User: A lone tryptophan sits near the end of the target, an archaeal GYD domain-containing protein.

Its sequence is: MLFVSTIRAMPGKFDETVRMLKHSKIPDGVEIKEFLGLFGKPDAVVVFDARSESLAAEFVSQFGSVAEVSTALAIPVKELKWTR

The starting 92-residue minibinder is: SGESEIAFILEGFSREEAQRLADELDTALRKLMKEKGYDDDDDDGSLQILYFPLKDDPDKWLIIIIVQIKDEGDVQDYMDAVPDIIEEVLNQ

Predicted starting complex, target first:
Amino acid sequence: MLFVSTIRAMPGKFDETVRMLKHSKIPDGVEIKEFLGLFGKPDAVVVFDARSESLAAEFVSQFGSVAEVSTALAIPVKELKWTR
Amino acid sequence: SGESEIAFILEGFSREEAQRLADELDTALRKLMKEKGYDDDDDDGSLQILYFPLKDDPDKWLIIIIVQIKDEGDVQDYMDAVPDIIEEVLNQ
Repeated sequence: MLFVSTIRAMPGKFDETVRMLKHSKIPDGVEIKEFLGLFGKPDAVVVFDARSESLAAEFVSQFGSVAEVSTALAIPVKELKWTR
Repeated sequence: SGESEIAFILEGFSREEAQRLADELDTALRKLMKEKGYDDDDDDGSLQILYFPLKDDPDKWLIIIIVQIKDEGDVQDYMDAVPDIIEEVLNQ
């Protein structure tokens, strides 16, 4: 299952959030596809594959004490009928 | 809160294409959301469009469209309509 998470550091937690992003713990069954620091719009974005919603939640929950995290199920548009 | 968020991921653009398409997609998708009766103002964060280069190929850019769907009953409507709008924008 493909997911996109946006990460926005809580006030006063920017440095701690950056440190946690650089040293993030990746559970078995989670694979990072893209991981980018945008620093302000949001502060980071992560595209990742996870075997279950529970594993996706486990991965993103590590940032919950320092950042607001929003996670969406992701749909690669090339798997939709992009033709003609 | 019905926090149904769906992301659509588009690949294979130059930087200039990604920027232009992101602007056109923003316009078209806000029109869709207004037609569905959603608040179409940027301030509520119901539509977010990001674009950035791929890690392994900085000449290739990704567009990510994130839609917050406030009514779970509308999820399928968005799943049906958003790809058609994306295709329309990409084919122009």

How do they meet?

Model: Every structure and outcome here is computed, and none is measured. The binder's first strand pairs with the target's, through backbone hydrogen bonds from Ala7 and Ile9 to target Leu73, Ile75 and Val77. Binder Leu50 and Phe52 cover the neighboring surface, and its second helix reaches that tryptophan, Trp82.

User: What does the mutation L54K do in the binder's loop?

Model: It comes out ahead in the prediction and becomes the current lead. Lysine, like leucine, only grazes target Glu34, while binder Leu62 gains contact with that residue. A positive charge may suit the acidic neighbor, though no salt bridge appears.

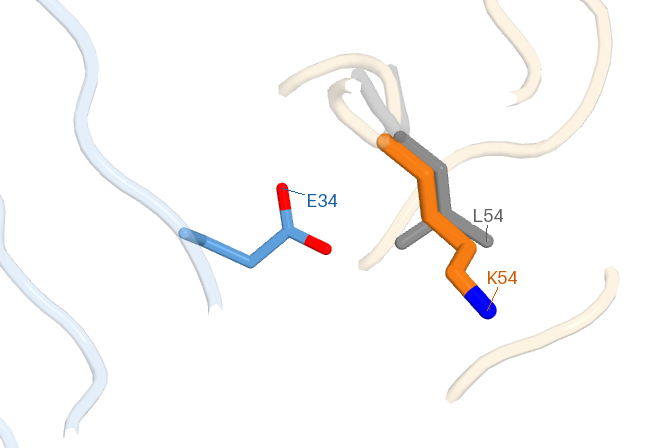
L54K beside target Glu34, with the old side chain gray, the new one orange and target residues blue. Throughout, dashed lines are the polar contacts of just the one model drawn; some don't hold up in repeat predictions, and the text doesn't count them.

User: What about E5T/F8W/L62N?

Model: The calculation strongly disfavors it, yielding no reliable complex. In the current lead, Glu5 hydrogen-bonds to target Ser70, Phe8 rests against target Ile75 and Leu80, and Leu62 meets target Glu34. Any of the three changes could be responsible.

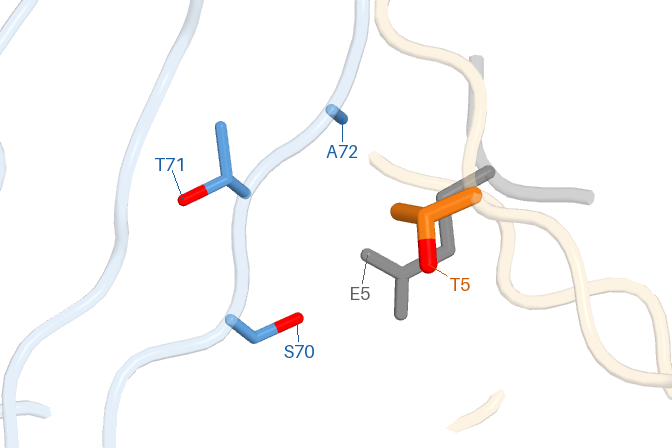
E5T with target Ser70, Thr71 and Ala72.

User: And E87A, in the second helix?

Model: It comes out level in the prediction, so the current lead stays. Alanine gives up the glutamate's contact with target Trp82, which therefore seems dispensable.

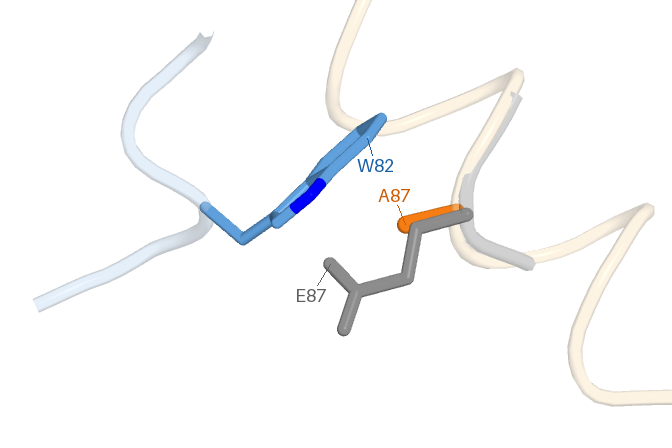
E87A with target Trp82.

User: How does E5P/I9V/Q48E fare?

Model: It is computed to be neutral and is not kept. Binder Glu48 forms a salt bridge with target Arg8, but Pro5 loses the hydrogen bond to target Ser70. Binder Val9 retains the strand pairing without isoleucine's contacts to target Leu2, Val4 and Ala74. Gains and losses may cancel.

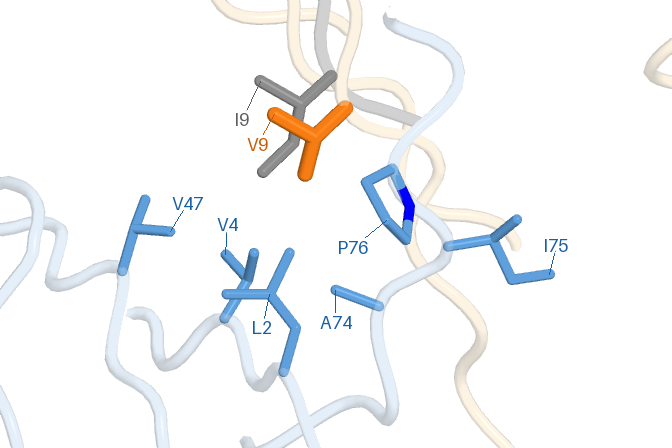
I9V with target Leu2, Val4, Val47 and Ala74 through Pro76.

User: What if the step is just E5Q?

Model: The calculation shows no real preference, leaving the current lead in place. Glutamine preserves both the hydrogen bond to target Ser70 and the contact with Ala72, suggesting that the charge is unnecessary.

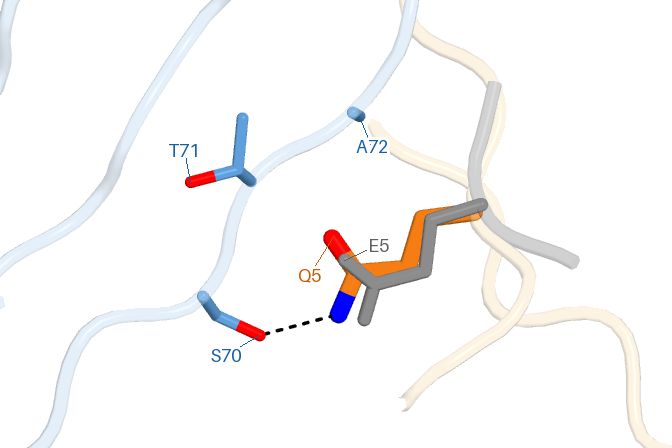
E5Q with target Ser70, Thr71 and Ala72.

User: How about A7V/L10Q/L50M?

Model: This falls far behind in the prediction, with no dependable binding arrangement. All three original residues make nonpolar contacts: Ala7 with target Val4 and Ala74, Leu10 with target Val77, and Leu50 with target Pro42 and Val45. Their individual effects cannot be separated here.

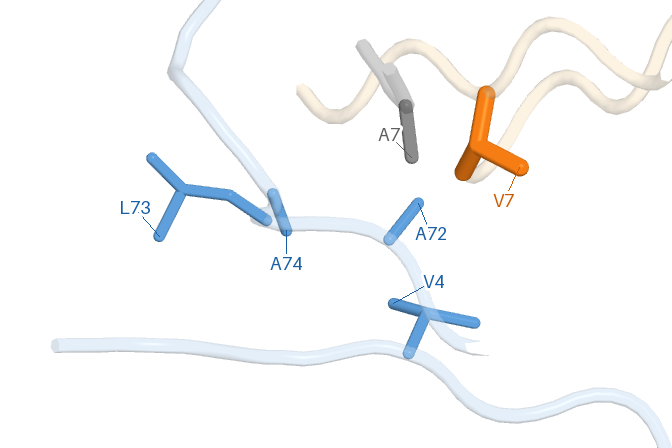
A7V with target Val4 and Ala72 through Ala74.

User: And A7T alone?

Model: It is computed to be highly unfavorable, again without a reliable complex. Alanine's methyl group fits against target Val4 and Ala74, right where the backbones pair. Threonine, like valine, is larger and branches near the backbone, so crowding plausibly disrupts the pairing.

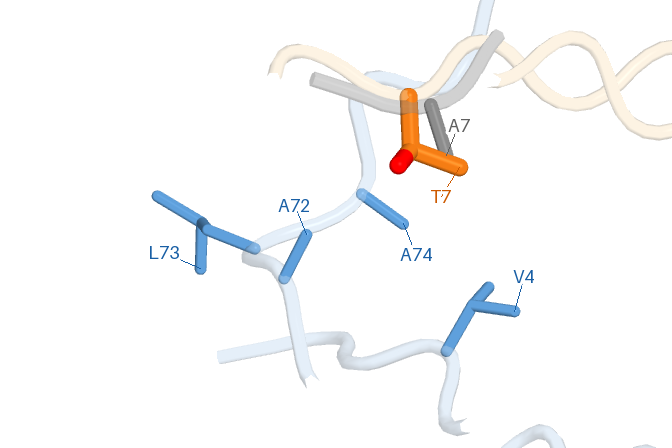
A7T with target Val4 and Ala72 through Ala74.

User: What happens with F8L/I9V/E87N?

Model: The calculation disfavors it. Binder Leu8 still touches target Ile75 but loses Leu80, Val9 sheds isoleucine's side-chain contacts, and Asn87 leaves target Trp82. Binder Met79 also parts from target Ile75. Thinner nonpolar coverage probably contributes, though no mutation is isolated.

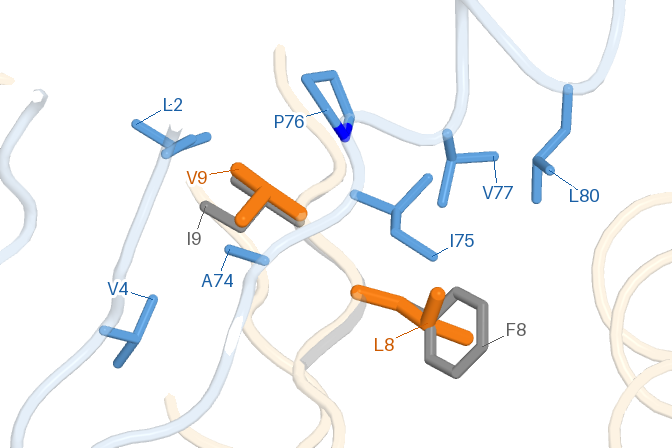
I9V and F8L with target Leu2, Val4, Ala74 through Val77, and Leu80.

User: What does F52L do on the second strand?

Model: It comes out about even in the prediction and is not adopted. Leucine keeps target Leu36 but drops Glu34 and Val45, and binder Leu50 also loses target Val45. An aromatic ring seems optional here.

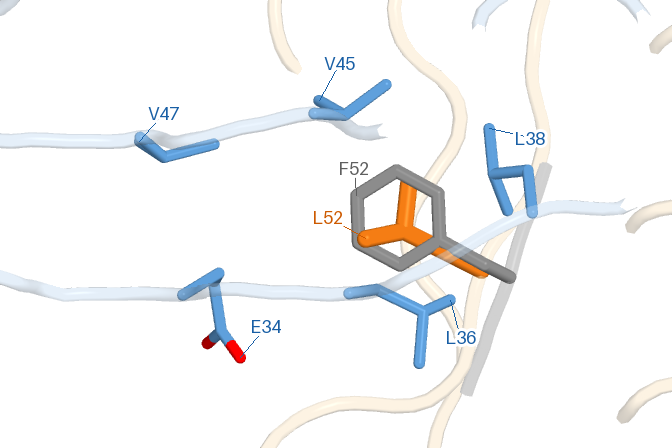
F52L with target Glu34, Leu36, Leu38, Val45 and Val47.

User: And F52V/K54P/E87P?

Model: That combination is computed to be very unfavorable. Binder Val52 retains only target Leu36, neither proline makes steady contact, and binder Lys55 loses its backbone hydrogen bond to target Glu34. The prolines might distort the loop and helix, but valine could share the blame.

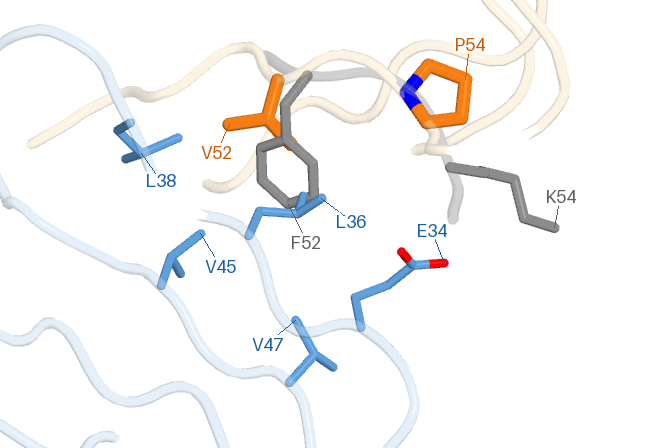
F52V and K54P with target Glu34, Leu36, Leu38, Val45 and Val47.

User: Where does L50Q land?

Model: Far behind in the prediction. Leucine nestles against target Pro42 and Val45, whereas glutamine merely brushes them, along with Leu38 and Lys41. A polar amide is probably a poor match for this greasy patch.

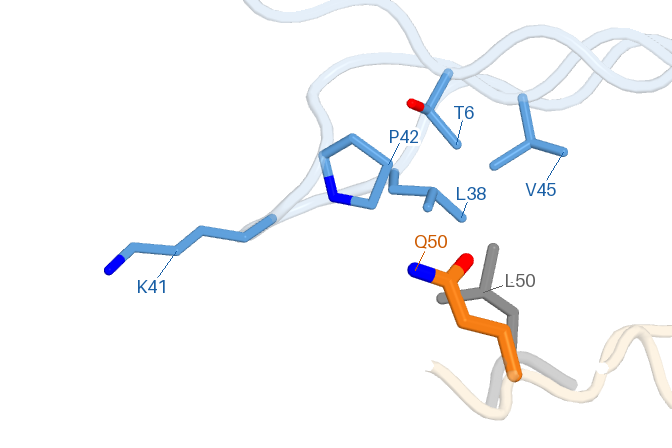
L50Q with target Thr6, Leu38, Lys41, Pro42 and Val45.

User: What about Q48M/K54W/I64L?

Model: It is heavily disfavored by the calculation, which finds no trustworthy complex. Binder Gln48 and Lys54 only skim the target in the current lead, while Ile64 sits against target Val4. Reshaping that contact may hurt, but the cause is unresolved.

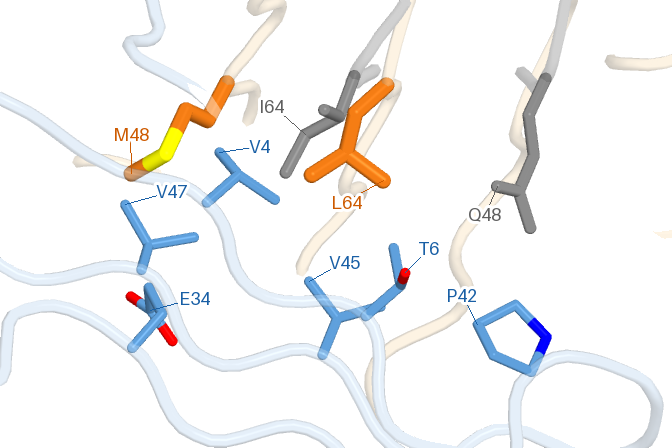
I64L and Q48M with target Val4, Thr6, Glu34, Pro42, Val45 and Val47.

User: And I6K/F52Y/I64L?

Model: This too comes out far behind in the prediction, with no reliable placement. It puts a charge where binder Ile6 meets target Ile75 and adds a hydroxyl near target Leu36 and Val45. I64L recurs, making it suspect, but it never appears alone.

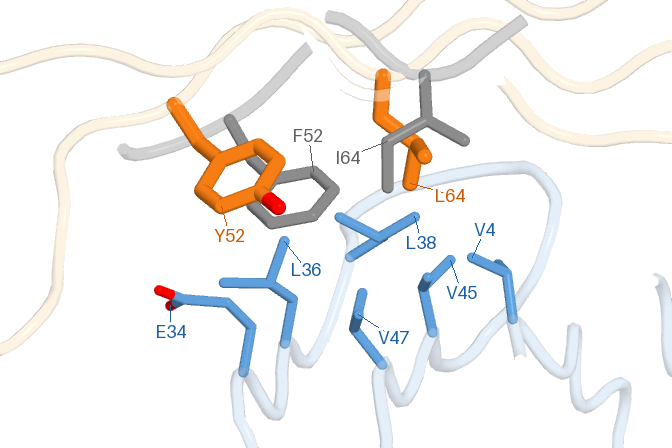
F52Y and I64L with target Val4, Glu34, Leu36, Leu38, Val45 and Val47.

User: How does F8M/F52M/I66V compare?

Model: It is computed to be much less favorable. Binder Met8 loses target Ile75, Met52 loses target Val45, and Val66 withdraws from light contact with target Thr6 and Ala72. These losses may add up, although the contacts alone hardly explain so large a drop.

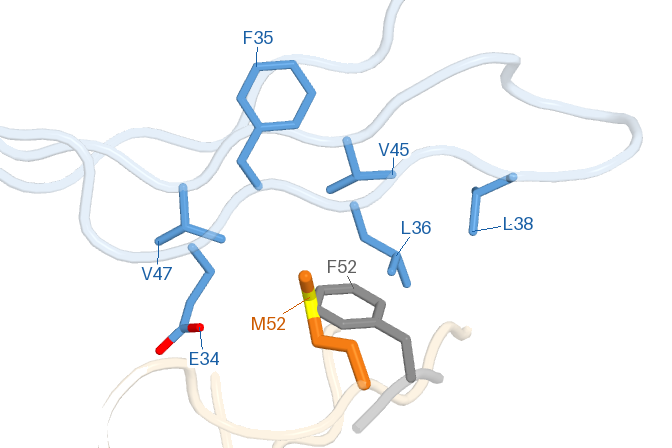
F52M with target Glu34 through Leu36, Leu38, Val45 and Val47.

User: What comes of Q48F/P53L/P83I?

Model: The calculation sharply disfavors it, and no convincing complex emerges. Binder Gln48 and Pro53 have only glancing contacts beforehand, while Pro83 leans on target Leu80. Added bulk or altered backbone shape could be the problem.

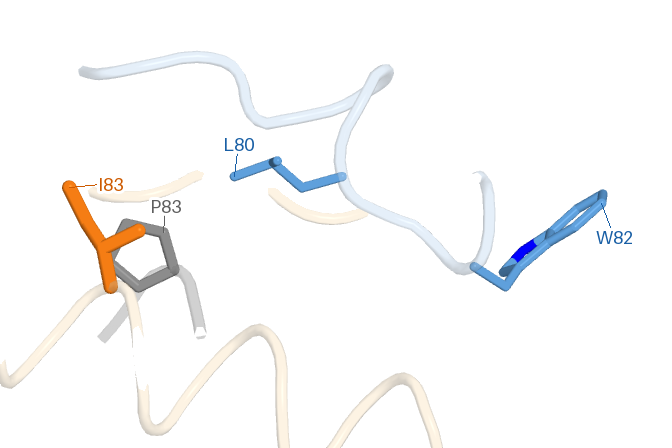
P83I with target Leu80 and Trp82.

User: And E5P/Q48E/L90M?

Model: This step is favored by the calculation and becomes the current lead. Binder Pro5 keeps target Ala72 while losing Ser70. Binder Glu48 forms the salt bridge with target Arg8, and Met90 reaches target Trp82, which Leu90 does not steadily touch in the preceding lead. The helix's contacts shift: Glu87 gains target Leu80, while Met79, Pro83 and Ile86 lose their partners. Since E5P/Q48E is neutral alongside I9V, keeping Ile9, adding Met90, or both may make the difference.

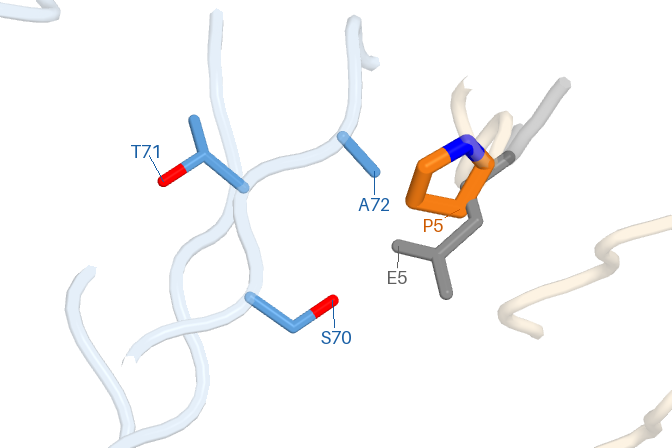
E5P with target Ser70, Thr71 and Ala72.

User: Which design is best overall?

Model: The one carrying E5P/Q48E/L54K/L90M. It comes out far ahead of the start in the prediction, with a confidently modelled interface that also includes binder Phe13 against target Trp82 and a salt bridge from binder Glu17 to target Arg84.

Its sequence is: SGESPIAFILEGFSREEAQRLADELDTALRKLMKEKGYDDDDDDGSLEILYFPKKDDPDKWLIIIIVQIKDEGDVQDYMDAVPDIIEEVMNQ

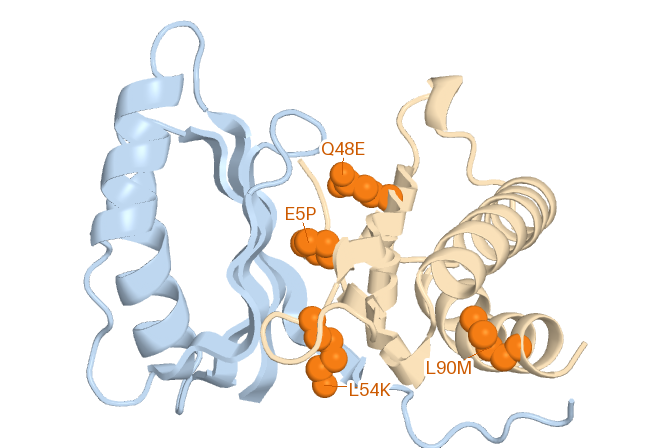
The whole final complex, with the target pale blue, the binder pale orange and side chains that differ from the start as orange spheres.

User: So what does this target want from a binder?

Model: The predictions favor a strand paired with target Leu73 through Val77, with small Ala7 facing target Val4 and Ala74. The best design surrounds it with nonpolar Ile6, Phe8, Ile9, Leu10 and Ile64, though their separate contributions remain uncertain. Binder position 50 favors leucine against target Pro42 and Val45, and position 52 accepts phenylalanine or leucine against target Leu36.

At the edges, the calculation favors binder Lys54 near target Glu34 and, as a group, Pro5, Glu48 opposite target Arg8, and Met90 against target Trp82. Binder positions 5 and 87 tolerate some change. The predictions argue most clearly against a larger, branched residue at binder position 7 and a polar one at 50.